# Reading an antibody interface on a ComFB family protein, one mutation at a time

One tryptophan stands out in this site: a broad aromatic surface on a helix, with lysines and arginines as neighbors. It belongs to a late competence development ComFB family protein from Cyanobacteriota, the target here. The binder is an antibody Fv, a heavy and a light variable domain. Everything below, structures and outcomes alike, is a model's prediction: plausible, but not verified by experiment.

Target: MSFINKPVPHYLNAMEQLAIEEIEQQLEKLPKNIAQSINKHEAIAYTLNRLPPLYATTLEGYSWQQQRARETLKDLISKAASWGIKAAQRKRKACSYGSATTF

Starting design: VH: QVQLQETGGGLVQPGASMKLSCKASGFTSTTYDFYWVRQRPGQGLEWVAWIPTDIDGSDYNDKVKGRATITRDTSSNTAYLQMSSLTSEDTAVYYCARQNLTSTYWGQGTTVTVSS VL: DIVLTQTPLTLPVSPGQRATISCRASQSLSGTGSSFLQWYQQKPGQPPKLLVYWASKLASGVPARFSGSGSGTDFTLTIHPVEPEDFATYFCQQLDDFPYTFGGGTKLEIK

Residues are numbered sequentially along each chain as shown. The tryptophan is target W83. In the starting design, light L95 and Y100 rest on it, as does heavy L101. Further along, heavy D33 and D54 both form salt bridges with target R50, and heavy I55 packs against target E42, Y46 and A87. The light chain's first CDR lies near target D75 and K79. Each candidate below changes one residue of the best design so far.

Trial 1. The first mutation is light S34L, in CDR-L1, and predicted binding is essentially unchanged. Serine packs on target D75 and hydrogen-bonds to it through its backbone. Leucine keeps the packing but loses that bond, and nearby light S30 lets go of target K79. Both side chains are uncharged, which may be why the swap matters so little. The starting design remains the best so far.

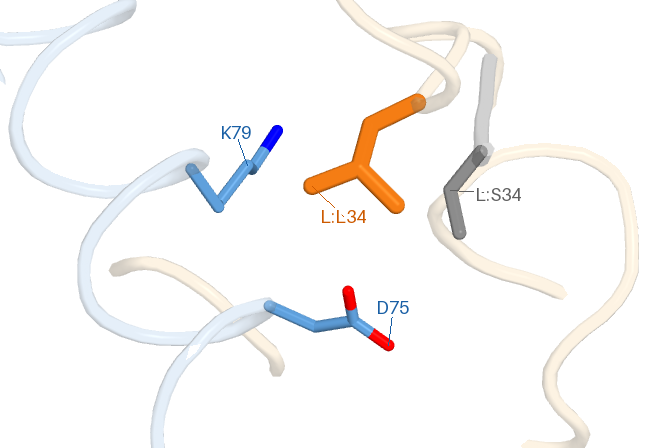
Light S34L beside target D75 and K79, with the old side chain in gray, the new one in orange and the target's residues in blue. These views use one predicted model apiece and draw its polar contacts as dashes; the text counts only contacts that most of the models share.

Trial 2. Light W54F, in CDR-L2, leaves the modelled interaction about as strong as before. Tryptophan packs on target L76; phenylalanine packs on L76 and also on K79, while light S30 again loses its hydrogen bond to K79. Both residues are aromatic and nonpolar, so either can probably cover this patch. The starting design is kept.

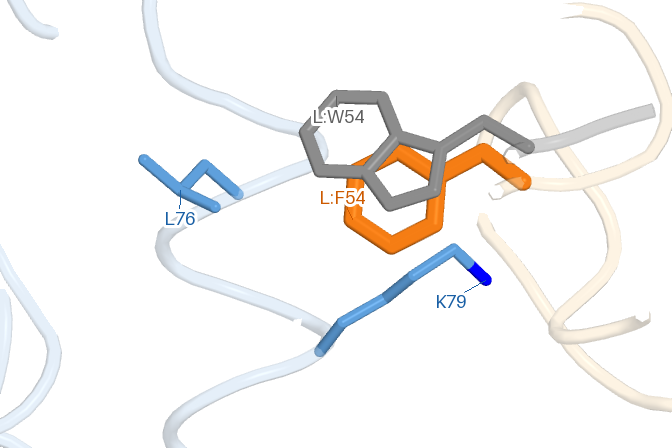
Light W54F beside target L76 and K79.

Trial 3. With heavy L101F, in CDR-H3, the candidate is predicted to bind about as tightly as its parent. Leucine packs on target L76, K79, A80 and W83. Phenylalanine holds on to L76, A80 and W83, and exchanges K79 for R50. One nonpolar side chain replaces another, a likely reason for the even result. The best design so far does not change.

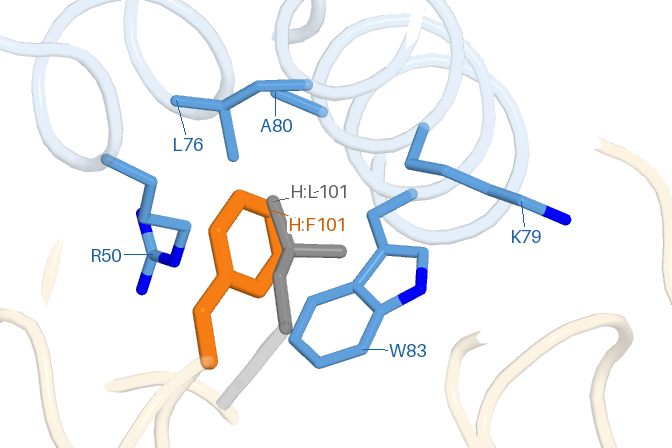
Heavy L101F beside target R50, L76, K79, A80 and W83.

Trial 4. Heavy D33F, in CDR-H1, is predicted to weaken binding greatly. The aspartate forms a salt bridge with target R50, and hydrogen-bonds to and packs on Y46. With phenylalanine, the model can no longer place the binder on the target with confidence. Phenylalanine has no charge to offer R50, which probably accounts for much of the loss. The mutation is dropped.

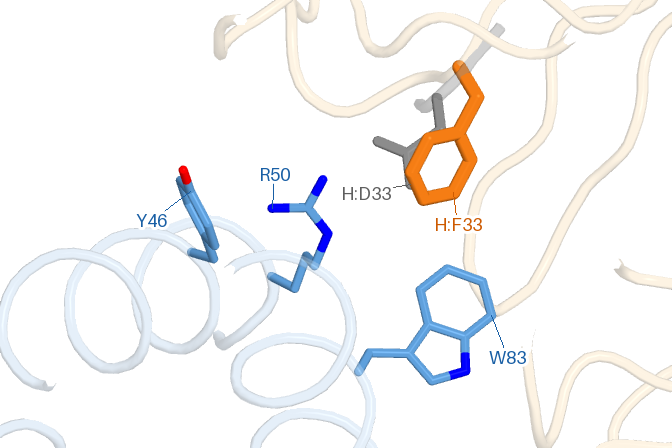
Heavy D33F beside target Y46, R50 and W83.

Trial 5. Light L95F, in CDR-L3, makes no real difference to predicted binding. Leucine packs on target W83 and hydrogen-bonds to it through its backbone; phenylalanine keeps only the packing. The neighbors rearrange: light D96 loses its salt bridge with K79, while heavy Q99 and light F36 now reach W83. A nonpolar side chain still covers the tryptophan, which may be what counts here. The starting design stays in place.

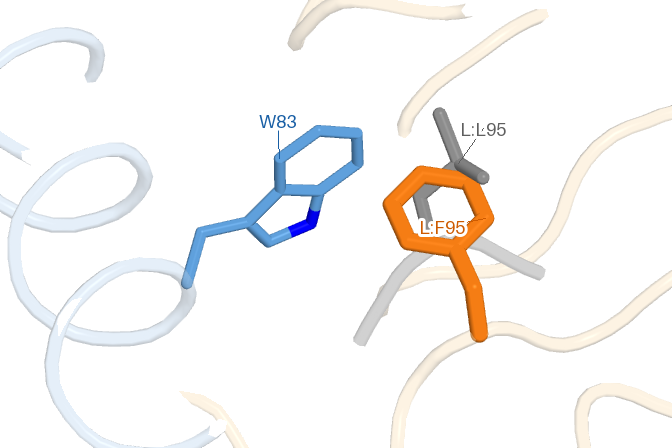
Light L95F beside target W83.

Trial 6. Heavy D33S returns to the CDR-H1 aspartate, and the candidate is predicted to bind far more weakly. Serine is small and polar, unlike phenylalanine, yet the model again finds no placement it trusts. What the two replacements share is the missing negative charge opposite target R50, the likeliest common cause. The mutation is not carried forward.

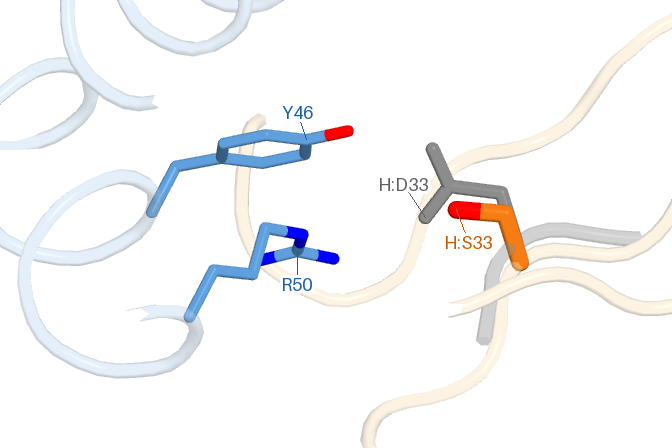
Heavy D33S laid onto the earlier design's pose, beside target Y46 and R50.

Trial 7. Light G33S, in CDR-L1, is predicted to strengthen binding. Glycine meets target D75 only through a backbone hydrogen bond; serine keeps that bond and adds one from its side chain. Away from the mutation, heavy D59 forms a salt bridge with target R90, so the gain may not all arise at position 33. A plausible local reason is that glycine has no side chain with which to reach D75. This candidate becomes the best design so far.

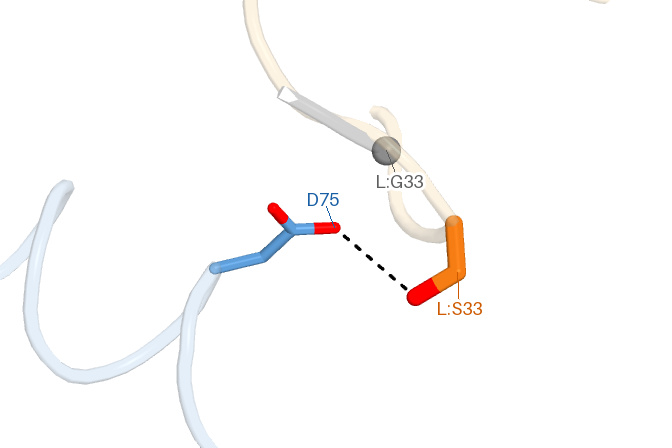
Light G33S beside target D75.

Trial 8. Heavy D54F, in CDR-H2, gives weaker predicted binding. The aspartate hydrogen-bonds to target N49 and forms a salt bridge with R50. Phenylalanine only grazes N49, the whole pose shifts, and heavy T31 and W50 lose contacts as well. Losing a negative charge beside an arginine is the simplest explanation. The design with light S33 is retained.

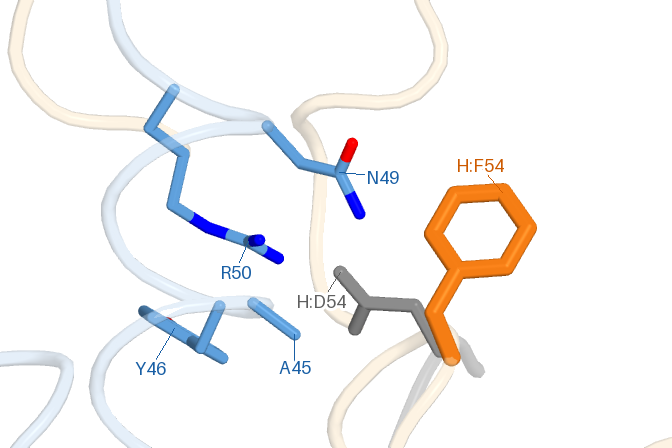
Heavy D54F beside target A45, Y46, N49 and R50.

Trial 9. When light L95 becomes arginine (L95R), the modelled interaction gets weaker. Arginine keeps the backbone hydrogen bond to target W83, but its side chain no longer packs there, and heavy L101 loses its contacts with K79 and A80. Unlike leucine or phenylalanine, arginine brings a positive charge to a site already crowded with lysines and arginines, which probably hurts. The best design so far stands.

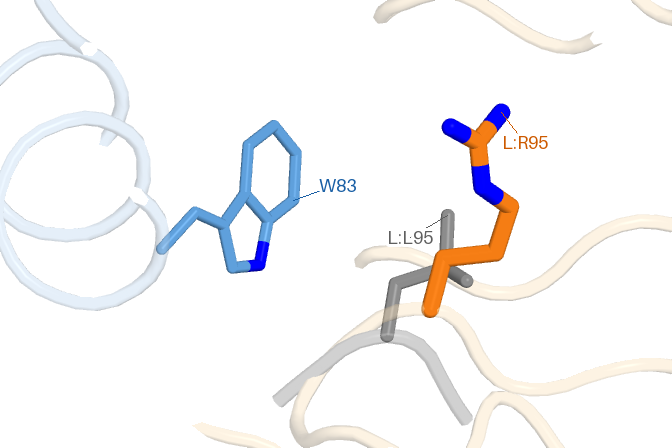
Light L95R beside target W83.

Trial 10. Heavy D33N, the closest match in shape to the original aspartate, is predicted to bind far more weakly. Asparagine makes no steady contact with the target, the pose shifts, and heavy D59 and light S30 lose their partners, R90 and K79. Asparagine is about the size of aspartate and still polar, but it is neutral, so the charge itself seems to be what R50 requires. Aspartate stays at position 33.

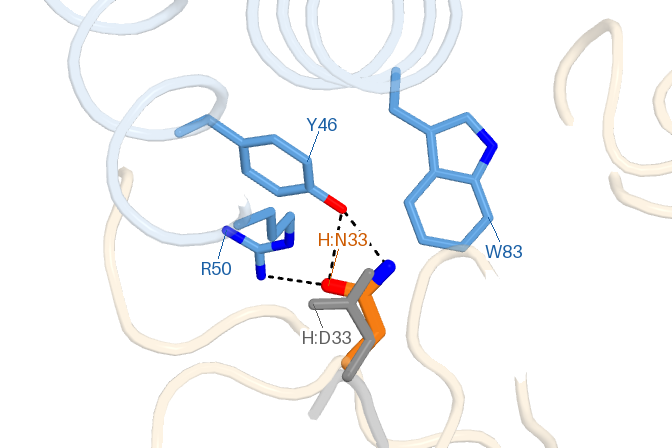
Heavy D33N beside target Y46, R50 and W83.

Trial 11. Heavy G57S, in CDR-H2, makes predicted binding stronger. Glycine sits at the margin of target R90, K91 and R92, hardly touching them. The serine side chain hydrogen-bonds to the backbone of target A87, and heavy D56 is no longer held close to the like-charged E42. Simply having a small side chain where glycine had none may help. The mutation is kept, alongside light G33S.

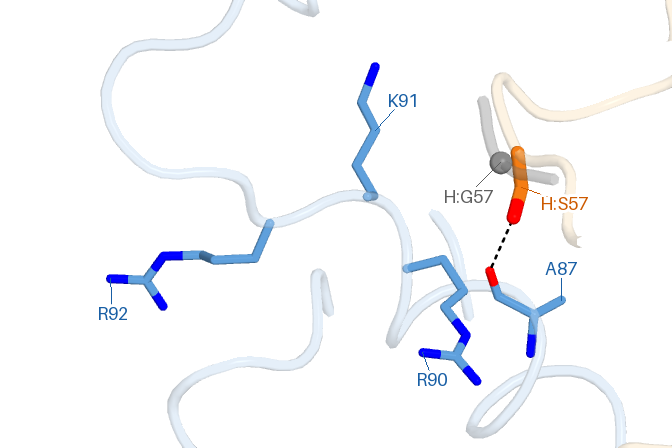
Heavy G57S beside target A87, R90, K91 and R92.

Trial 12. Light F36E, in CDR-L1, is predicted to bind more tightly. Phenylalanine packs on target K79 and W83; glutamate still packs on both and adds a hydrogen bond to W83. The light chain's third CDR also resettles: D97 forms a salt bridge with target R90, while L95 and Y100 move their hydrogen bonds from W83 to K86. A negative charge near K79 is a sensible local reason, though the share owed to the resettling cannot be separated out. This candidate is the new best design so far.

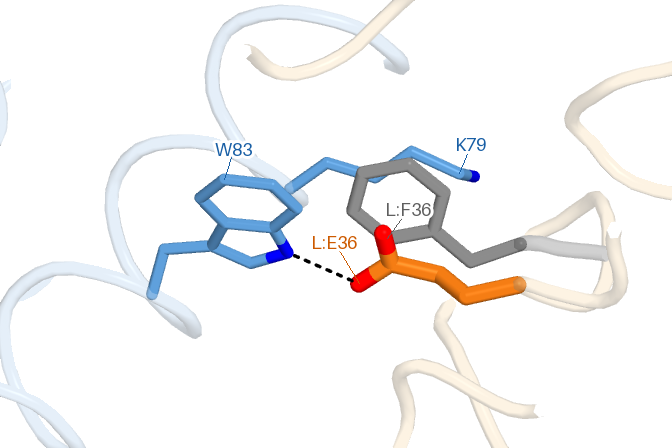
Light F36E beside target K79 and W83.

Trial 13. Light S34R puts arginine where leucine was tried earlier, and predicted binding becomes much weaker. The serine now hydrogen-bonds to both target D75 and K79. Arginine gains a salt bridge with D75 but gives up K79, and light D97 loses its salt bridge with R90. Placing a positive charge near K79 likely costs more than the D75 pairing returns; uncharged leucine carried no such penalty. Serine stays.

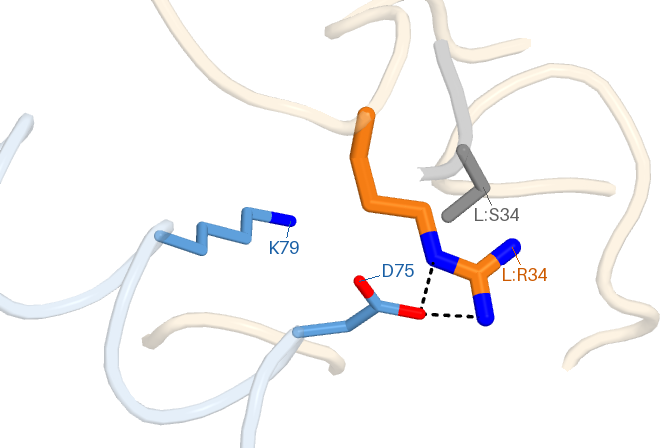
Light S34R beside target D75 and K79.

Trial 14. Heavy I55L, in CDR-H2, is predicted to bind as tightly as the best design so far, with no clear difference. Isoleucine packs on target E42, Y46 and A87; leucine keeps E42 and A87 but loses Y46. The two side chains are equally nonpolar and nearly the same size, which fits the result. Isoleucine is retained.

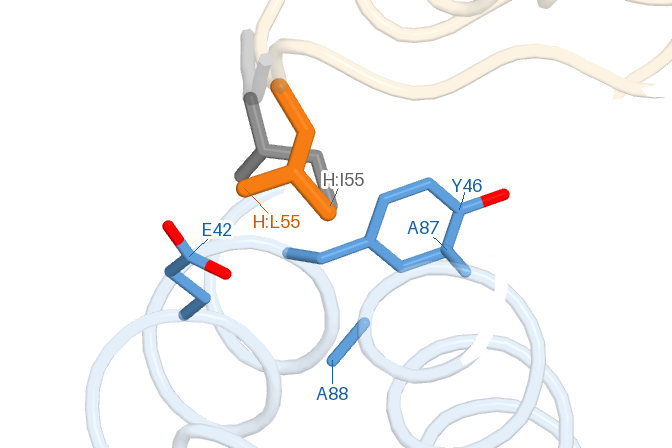
Heavy I55L beside target E42, Y46, A87 and A88.

Trial 15. Light D96S, in CDR-L3, neither strengthens nor weakens the modelled interaction appreciably. In the current best design, D96 touches the target through a backbone hydrogen bond to K86, and serine makes the same one. As the contact does not use the side chain, changing it probably costs little. Aspartate remains.

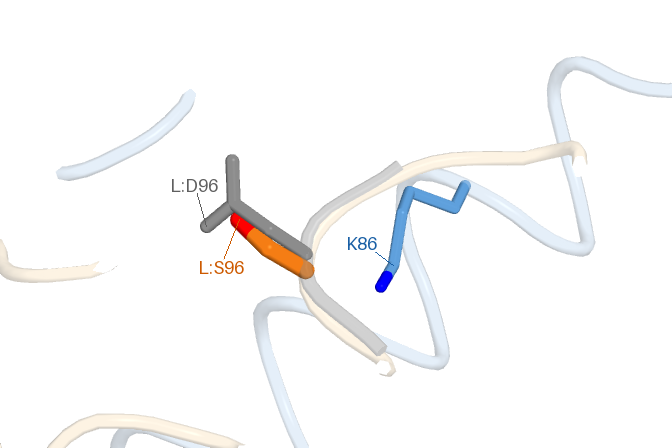
Light D96S beside target K86.

Trial 16. Light S33N, at the site of the earlier glycine-to-serine change, leaves predicted binding about level. Serine's hydrogen bond to target D75 gives way to packing on the same residue, and heavy S57 and S58 lose hydrogen bonds to R90. Either side chain can reach D75, perhaps enough to keep the balance. Serine is kept.

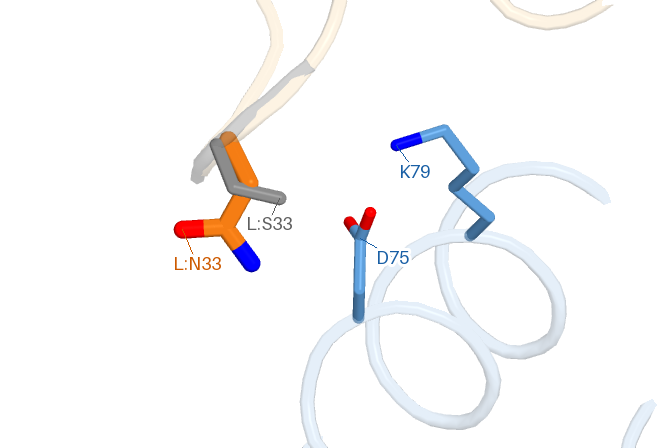
Light S33N beside target D75 and K79.

Trial 17. Heavy S57A, also at a position changed before, gives no meaningful shift in predicted binding. The serine side chain hydrogen-bonds to the backbone of target A87 and R90; alanine cannot, and packs on R90 instead. Those hydrogen bonds therefore seem dispensable, and a small side chain of either kind appears to serve. The best design so far is unchanged.

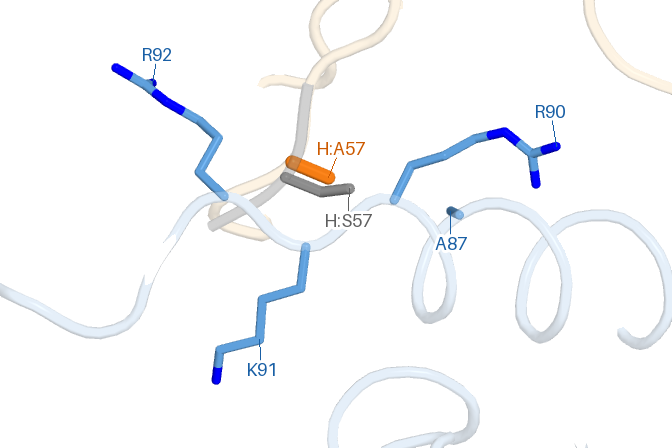
Heavy S57A beside target A87, R90, K91 and R92.

The overall best is therefore the candidate from trial 12, which carries light G33S, heavy G57S and light F36E. It is predicted to bind far more tightly than the starting design.

Final design: VH: QVQLQETGGGLVQPGASMKLSCKASGFTSTTYDFYWVRQRPGQGLEWVAWIPTDIDSSDYNDKVKGRATITRDTSSNTAYLQMSSLTSEDTAVYYCARQNLTSTYWGQGTTVTVSS VL: DIVLTQTPLTLPVSPGQRATISCRASQSLSGTSSSELQWYQQKPGQPPKLLVYWASKLASGVPARFSGSGSGTDFTLTIHPVEPEDFATYFCQQLDDFPYTFGGGTKLEIK

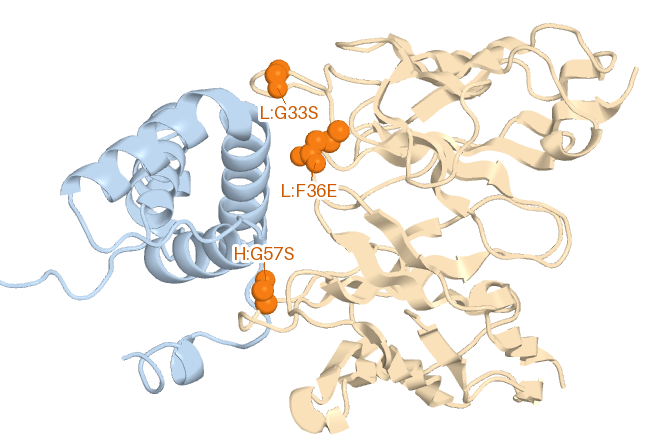
The whole final complex, with the target in pale blue, the binder in pale orange and the side chains that differ from the start as orange spheres.

What does this target want from a binder? Above all, the predictions favor negative charge facing its arginines and lysines. Heavy 33 is the strictest position: aspartate pairs with target R50, and aromatic, small polar and neutral look-alike replacements all fail badly in the model. Heavy 54 also favors aspartate, though only phenylalanine was tried against it. At light 36, glutamate is preferred to phenylalanine near K79 and W83, with the caution that neighboring contacts moved too.

Around these charges, the predictions favor nonpolar cover. Leucine or phenylalanine serves at heavy 101 and light 95, isoleucine or leucine at heavy 55, and tryptophan or phenylalanine at light 54. Two former glycines do better with a modest side chain: serine or asparagine at light 33, serine or alanine at heavy 57. Light 96 accepts aspartate or serine, and light 34 accepts serine or leucine.

The thing to avoid is added positive charge. Arginine is predicted to weaken binding at light 95 and to do so severely at light 34, even though it finds an acidic partner there in D75. A new salt bridge is not a gain if the rest of the interface pays for it.